# Side-chain swaps in a minibinder against Maf-like protein

The target is Maf-like protein: MLGCDSVLAFDGQILGKPHSPAEAVRRWQAMRGRSGVLHTGHHLTDLVSGKQAEDVGATVVHFADLTDDEILAYVASGEPLHVAGAFTIDGKGGAFVERIEGDAGNVIGLSLPLLRRLLMTFGLTVPQLWRAQA

The starting binder is: MSKKEDSEEEIIEEALKRSRKVAEKGKKILKELAKNYPLVRNAFLVIFDERDDPEAFLADDAPLIKEFNVVIFAIGGGSPEEQVRLIERYLAQ

Computed backbone of the complex, before any changes:
Amino acid sequence: MLGCDSVLAFDGQILGKPHSPAEAVRRWQAMRGRSGVLHTGHHLTDLVSGKQAEDVGATVVHFADLTDDEILAYVASGEPLHVAGAFTIDGKGGAFVERIEGDAGNVIGLSLPLLRRLLMTFGLTVPQLWRAQA
Amino acid sequence: MSKKEDSEEEIIEEALKRSRKVAEKGKKILKELAKNYPLVRNAFLVIFDERDDPEAFLADDAPLIKEFNVVIFAIGGGSPEEQVRLIERYLAQ
């Protein structure tokens, strides 16, 4: 069993979900053309043995230099209101991320490379979890 | 003397606190599900608490469901009982 949750580190602050559309606009006005670091906590528990392991993935995100109209349109879509850091790379917000340094899954909410490392501390491997193919 | 707004250590600890809380909610959900779905005790349940849309990872389009013997659920703002009902509806398909 794995629990994950993310926070954005930007400009020396820890940013979760924006509390309003106006806050989302202000965040994008500050973030455009700059970068932040998305931190996703991972906590793995083997419910049979009681073994636990945890770690934090970190991915640098470089934001595009959005115009005010692009910011307003993106916030009006509602997408930034539901996610940590007011963006996502797997939806409409993907057009507004210039590049990342690190694992894209960590931005989405689950780092598969980090999960692999946690599983190895339990003596498990990723192929052992693959769906069997007929 | 004021600190900078946050330190790297504070950021890491906050992320760990959040993931631990998600894991504790997930443990309660799995215990309830295992009453009627005993194979759930052997399944790899992945739970995210960062989305308000609980159906984002309940559908067949979640990447881990297709390649892994794993079930992924996003936990929204609803109660554990509401999340259990969503999961049971998915498993009954």

All structures here are computed rather than measured, so read every change in binding as a prediction.

## Step 1: Arg18 to Gly

As a result of swapping Arg18 to Gly, predicted affinity holds. In the binder's first helix, Arg18 lies against target Asp5 and Val7 and forms a salt bridge with the aspartate. Glycine only grazes Asp5, so the bridge appears dispensable. The template, meaning the best design so far, remains the starting binder.

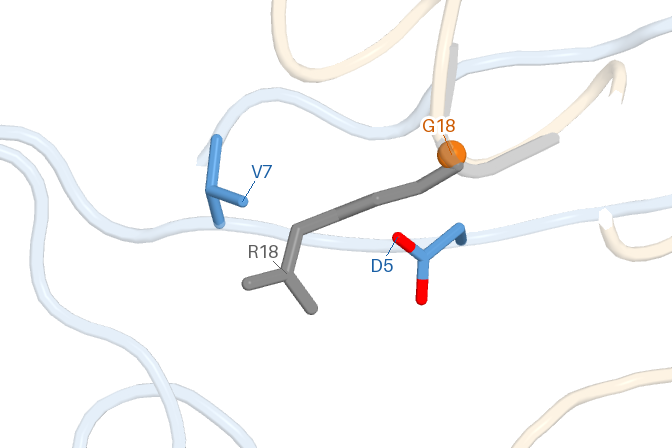
Arg18 to Gly beside target Asp5 and Val7, with the old side chain gray, the new one orange and target residues blue. Here and below, any dashes link polar atoms that lie close in one sampled model; the description keeps to bonds found in a majority of the models.

## Step 2: Ser19 to Tyr and Glu50 to Gln

This variant shows far poorer predicted binding and is dropped. In the template, Ser19 on the first helix sits against target Gly41 and His42, while Glu50 on the first strand touches target Asp5. The variant cannot be placed reliably on the target. A ring may not fit where serine does, though the two swaps are not tested separately.

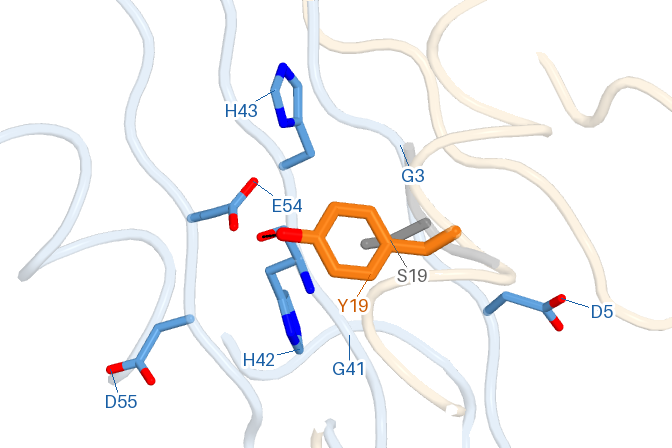
Ser19 to Tyr amid target Gly3, Asp5, Gly41, His42 and His43.

## Step 3: Asp6 to Tyr and Lys27 to Val

If these swaps are applied, binding is expected to stay flat. Loop residue Asp6 has no lasting partner, whereas Tyr6 rests on target Ile14 and makes a backbone hydrogen bond with target Gly12. In the first helix, Val27 keeps lysine's contacts with target Met1 and Leu47. Binder Arg18 loses its salt bridge. The new loop contacts bring no net benefit, and the template stays.

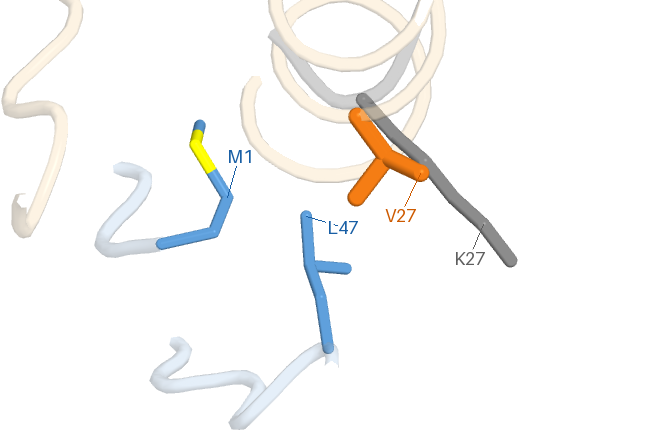
Lys27 to Val next to target Met1 and Leu47.

## Step 4: Leu45 to Ala and Leu64 to Lys

Relative to the template, this pair makes an equivalent binder in the prediction. Leu45, on the first strand, only brushes target Met1 and Leu2, and Ala45 makes a backbone hydrogen bond with Leu2, which requires no large side chain. Position 64, in the third helix, has no consistent target contact before or after. Neither swap is kept.

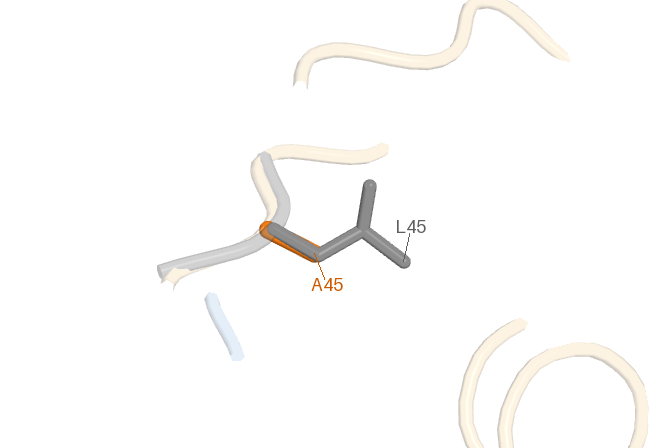
Leu45 to Ala, with no target residue near enough to be drawn.

## Step 5: Leu30 to Glu and Glu50 to Tyr

With these swaps, the binder's modelled hold on the target is unchanged. In the first helix, Glu30 keeps leucine's contact with target Leu47 but loses target Met1. Tyr50 leaves target Asp5 for target Ile108, a nonpolar partner suited to its ring. Contacts are mostly traded, and the template stands.

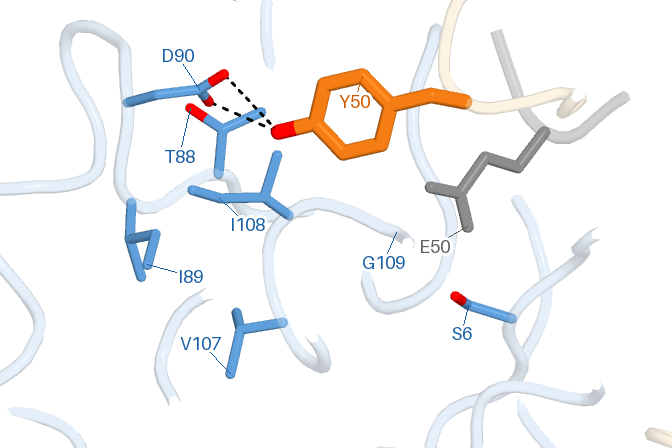
Glu50 to Tyr near target Thr88, Asp90, Ile108 and Gly109.

## Step 6: Ala23 to Tyr and Ile47 to Trp

The double mutation leaves computed affinity about where it was. In the first helix, Tyr23 keeps alanine's contacts with target Met1 and His43 and adds a hydrogen bond to target Thr45. On the first strand, Ile47 skims target Leu2 and Cys4, while Trp47 presses against both and reaches target Gly109 and Leu110. The contacts do not explain why this fuller packing earns nothing. Both swaps are set aside.

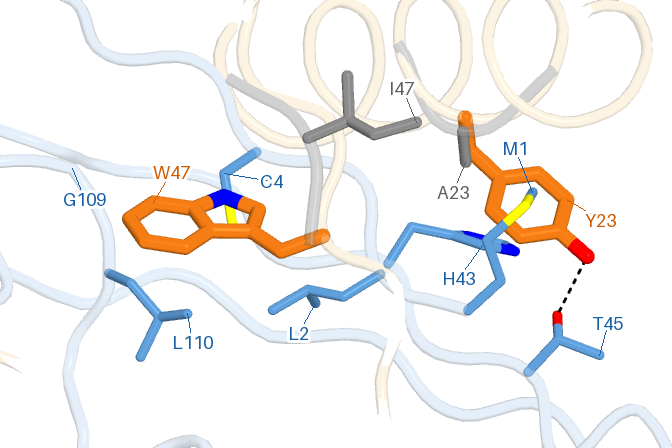
Ala23 to Tyr and Ile47 to Trp with target Met1, Leu2, Cys4, His43, Thr45 and Leu110.

## Step 7: Glu5 to His and Ala15 to Tyr

As a result of these swaps, predicted affinity decreases, and the template is retained. Binder Glu5 sits in a loop without a steady partner, while Ala15 in the first helix faces target Val56. No dependable bound structure emerges for the variant. Crowding by tyrosine is a plausible cause, although histidine may contribute.

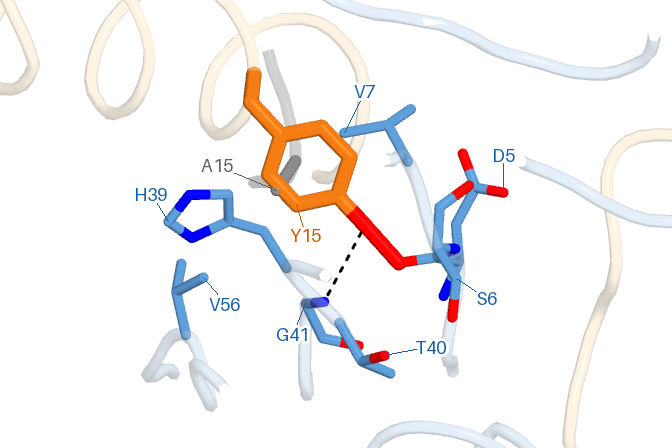
Ala15 to Tyr among target Val7, His39, Thr40 and Val56.

## Step 8: Asp49 to Ser and Asp61 to Phe

This variant shows better predicted binding and becomes the template. On the first strand, Asp49 lies near the like-charged target Asp5, whereas Ser49 lightly touches target Cys4 and Gly109. In the third helix, Asp61 has no stable contact, but Phe61 settles on target Ile108 and Leu110. Covering that hydrophobic patch probably helps, though neither swap can be credited alone. The gain comes despite the loss of binder Arg18's salt bridge.

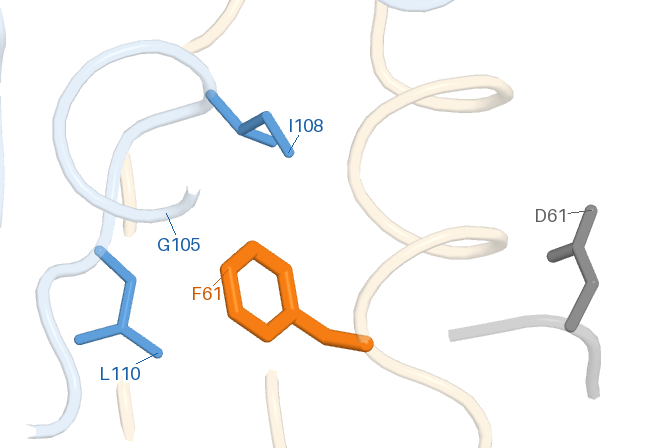
Asp61 to Phe by target Gly105, Ile108 and Leu110, with the old binder laid onto the new pose.

## Step 9: Ser19 to Thr

If Ser19 to Thr is applied, modelled binding stays level. Threonine keeps serine's contacts with target Gly41 and His42 and also reaches target Cys4 and His43. The site seems to have room for an extra methyl group without rewarding it, so serine stays.

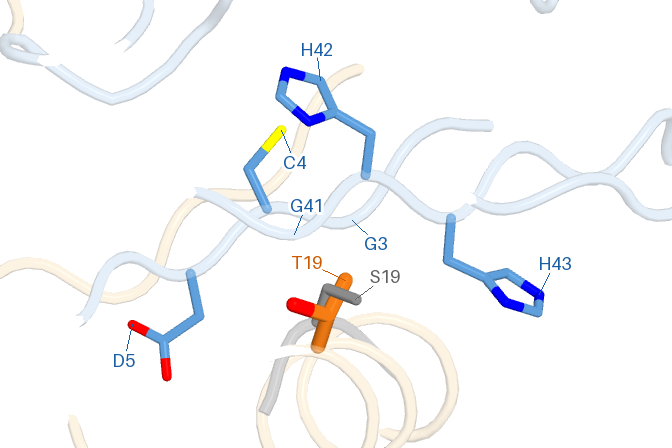
Ser19 to Thr beside target Cys4, Gly41, His42 and His43.

## Step 10: Glu8 to Arg and Ser49 to Glu

Relative to the template, these swaps give a binder of similar predicted strength, and neither is adopted. In the first helix, Glu8 just reaches target His39, and Arg8 finds no steady partner. Glu49 fits more closely than serine against target Cys4 and Gly109. An acid is thus tolerated here, which cautions against explaining step 8 simply by the removal of charge at position 49.

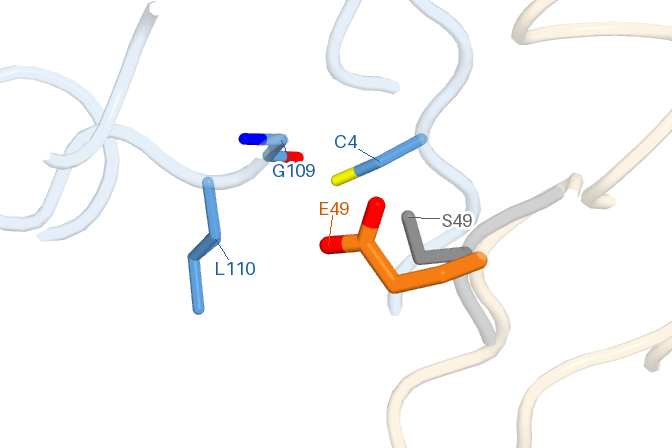
Ser49 to Glu near target Cys4, Gly109 and Leu110.

## Step 11: Ser19 to His and Arg51 to Leu

With this pair, the predicted hold on the target loosens sharply, and the variant is discarded. It has no trustworthy pose, so its contacts are unknown. Histidine, like tyrosine earlier, may be too bulky for serine's place against target Gly41 and His42. However, leucine's side chain cannot replace the hydrogen bond from loop residue Arg51 to the backbone of target Ile108, so either swap could be responsible.

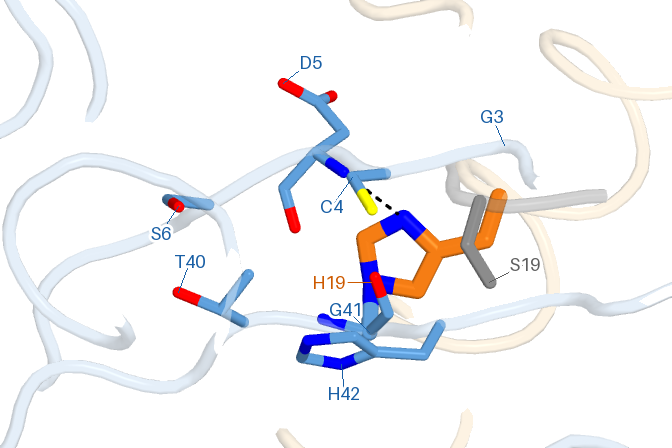
Ser19 to His amid target Gly3, Cys4, Asp5, Gly41 and His42.

## Step 12: Asp53 to Pro and Glu67 to Asp

The paired mutation spares predicted affinity without raising it. Loop residue Asp53 grazes target His82 and Val83, and proline grazes only His82. In the third helix, Asp67 preserves glutamate's hydrogen bond with target Arg131. That bond joins the two backbones, which may be why a shorter side chain matters little. The template is unchanged.

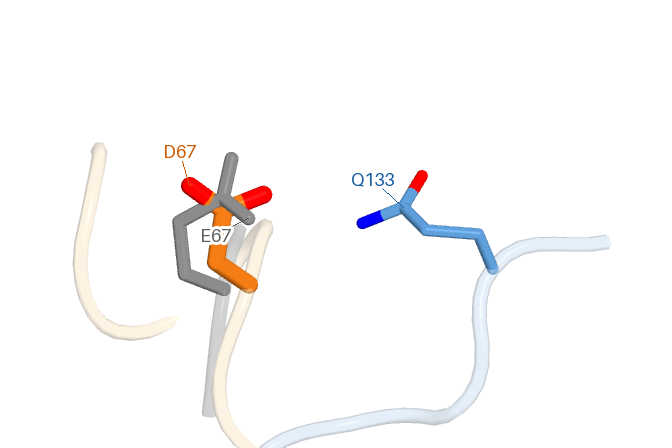
Glu67 to Asp with target Gln133.

## Step 13: Phe44 to Lys

As a result of Phe44 to Lys, computed affinity increases, and the swap joins the template. In the loop before the first strand, phenylalanine leans on target Leu124 and Leu129. Lysine keeps the Leu129 contact and adds a hydrogen bond to the backbone of target Gln128. Its carbon chain and polar tip likely suit a site offering both a leucine and a backbone oxygen. Elsewhere, binder Arg18 regains its salt bridge and binder Ile47 meets target Leu110.

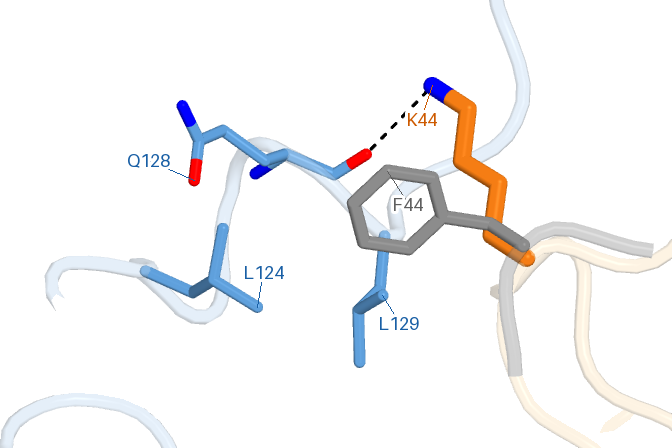
Phe44 to Lys alongside target Leu124, Gln128 and Leu129.

## Step 14: Ala15 to Val

The Ala15 to Val variant shows essentially unchanged predicted binding and is not carried forward. Valine keeps target Val56 and adds target Val7, His39 and Thr40, while binder Ile11 loses touch with target Ala9. Together with step 7, this suggests space for modest growth but perhaps not for a ring.

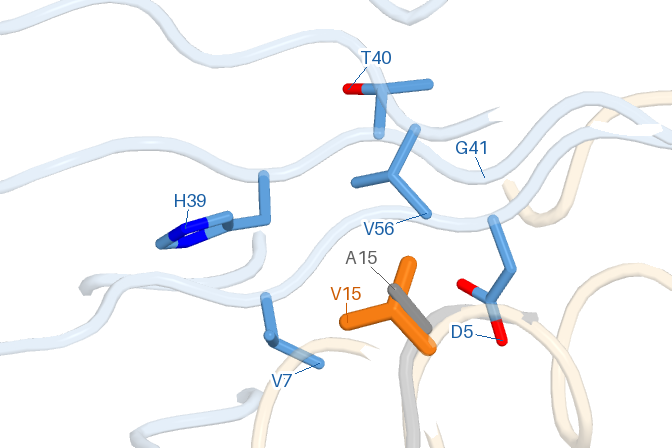
Ala15 to Val among target Val7, His39, Thr40 and Val56.

## Step 15: Asp6 to Phe and Asp60 to Ala

If these swaps are applied, binding is predicted to go up, so both enter the template. Unlike the unengaged Asp6, Phe6 lies on target Gln13 and Ile14 and makes a backbone hydrogen bond with target Gly12. In the third helix, Ala60 keeps the contact with target Ile108 while removing a negative charge beside target Asp90. Since Tyr6 makes similar contacts in step 3 without a net gain, relief of repulsion may matter more, but neither swap is isolated.

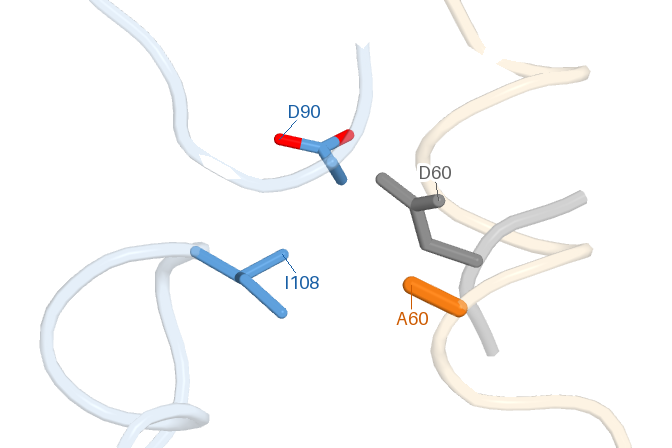
Asp60 to Ala next to target Asp90 and Ile108.

## Step 16: Phe68 to Tyr and Val70 to Leu

Relative to the template, this pair is expected to bind about equally well and is not kept. Loop residue Tyr68 retains phenylalanine's seat on target Val126, Leu129 and Trp130 and adds a hydrogen bond to Trp130. On the second strand, Val70 skims target Leu129 and Arg131, and leucine skims only Arg131. The new hydrogen bond may merely replace one to water.

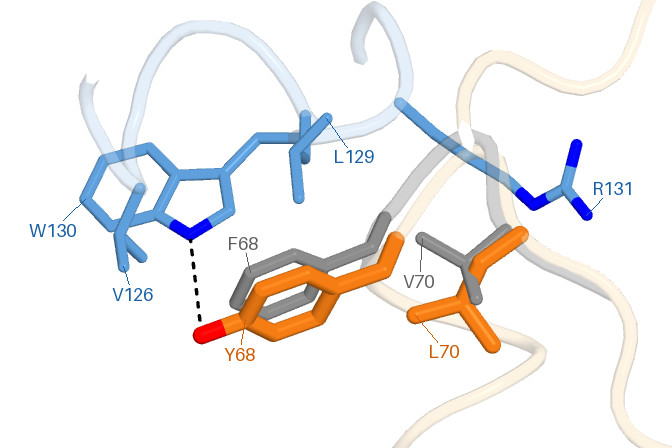
Phe68 to Tyr and Val70 to Leu with target Val126, Leu129, Trp130 and Arg131.

## Step 17: Glu50 to Asn and Phe61 to Tyr

With these swaps, the computed hold on the target is about the same. Asn50 replaces a like-charge approach to target Asp5 with a hydrogen bond, but gives up a salt bridge to target Lys17. Tyr61 stays on target Ile108 and Leu110 and hydrogen-bonds to the backbone of target Gly105 and Leu110, while binder Ser49 loses its bond to target Gly109. Gains and losses may cancel, and the template stays.

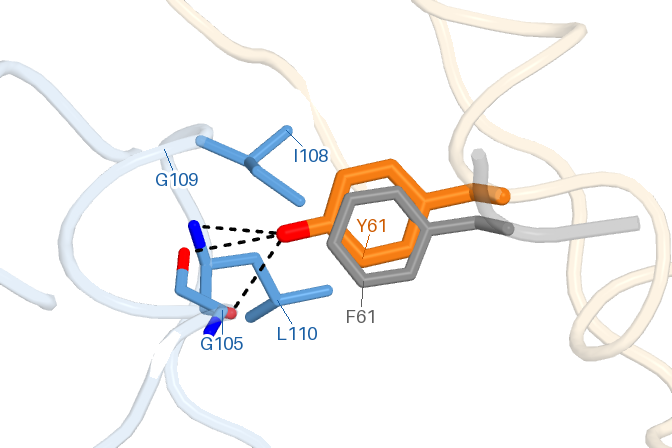
Phe61 to Tyr beside target Gly105, Ile108, Gly109 and Leu110.

## The resulting binder and what the target wants

The best design carries Asp6 to Phe, Phe44 to Lys, Asp49 to Ser, Asp60 to Ala and Asp61 to Phe. It has a confidently modelled interface and is predicted to bind far better than the start.

Its sequence is: MSKKEFSEEEIIEEALKRSRKVAEKGKKILKELAKNYPLVRNAKLVIFSERDDPEAFLAAFAPLIKEFNVVIFAIGGGSPEEQVRLIERYLAQ

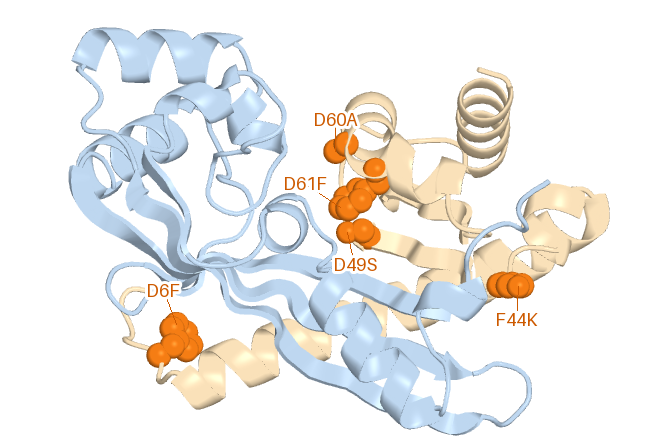
The whole final complex, with the target pale blue, the binder pale orange and side chains that differ from the start as orange spheres.

In the model, the binder's first helix lies across the target's strands through residues including Ile11, Leu16 and Val22. Binder Val46, Phe48 and Glu50 pair their backbones with target Leu2 and Cys4, while binder Phe68 and its neighbours engage target Leu129 to Arg131.

On this framework, the predictions favor an aromatic ring at binder position 61 over target Ile108 and Leu110, accompanied by serine at 49. They favor a small neutral residue at 60 near target Asp90, together with phenylalanine at 6. Lysine at 44, which can both pack and donate a hydrogen bond, is the only swap shown to help on its own.

They also favor keeping binder positions 15 and 19 small and leaving Arg51 in place, although that evidence comes partly from paired swaps. Avoid rings at those two helix positions, and do not count on added bulk or hydrogen bonds elsewhere, since these often leave predicted binding unchanged.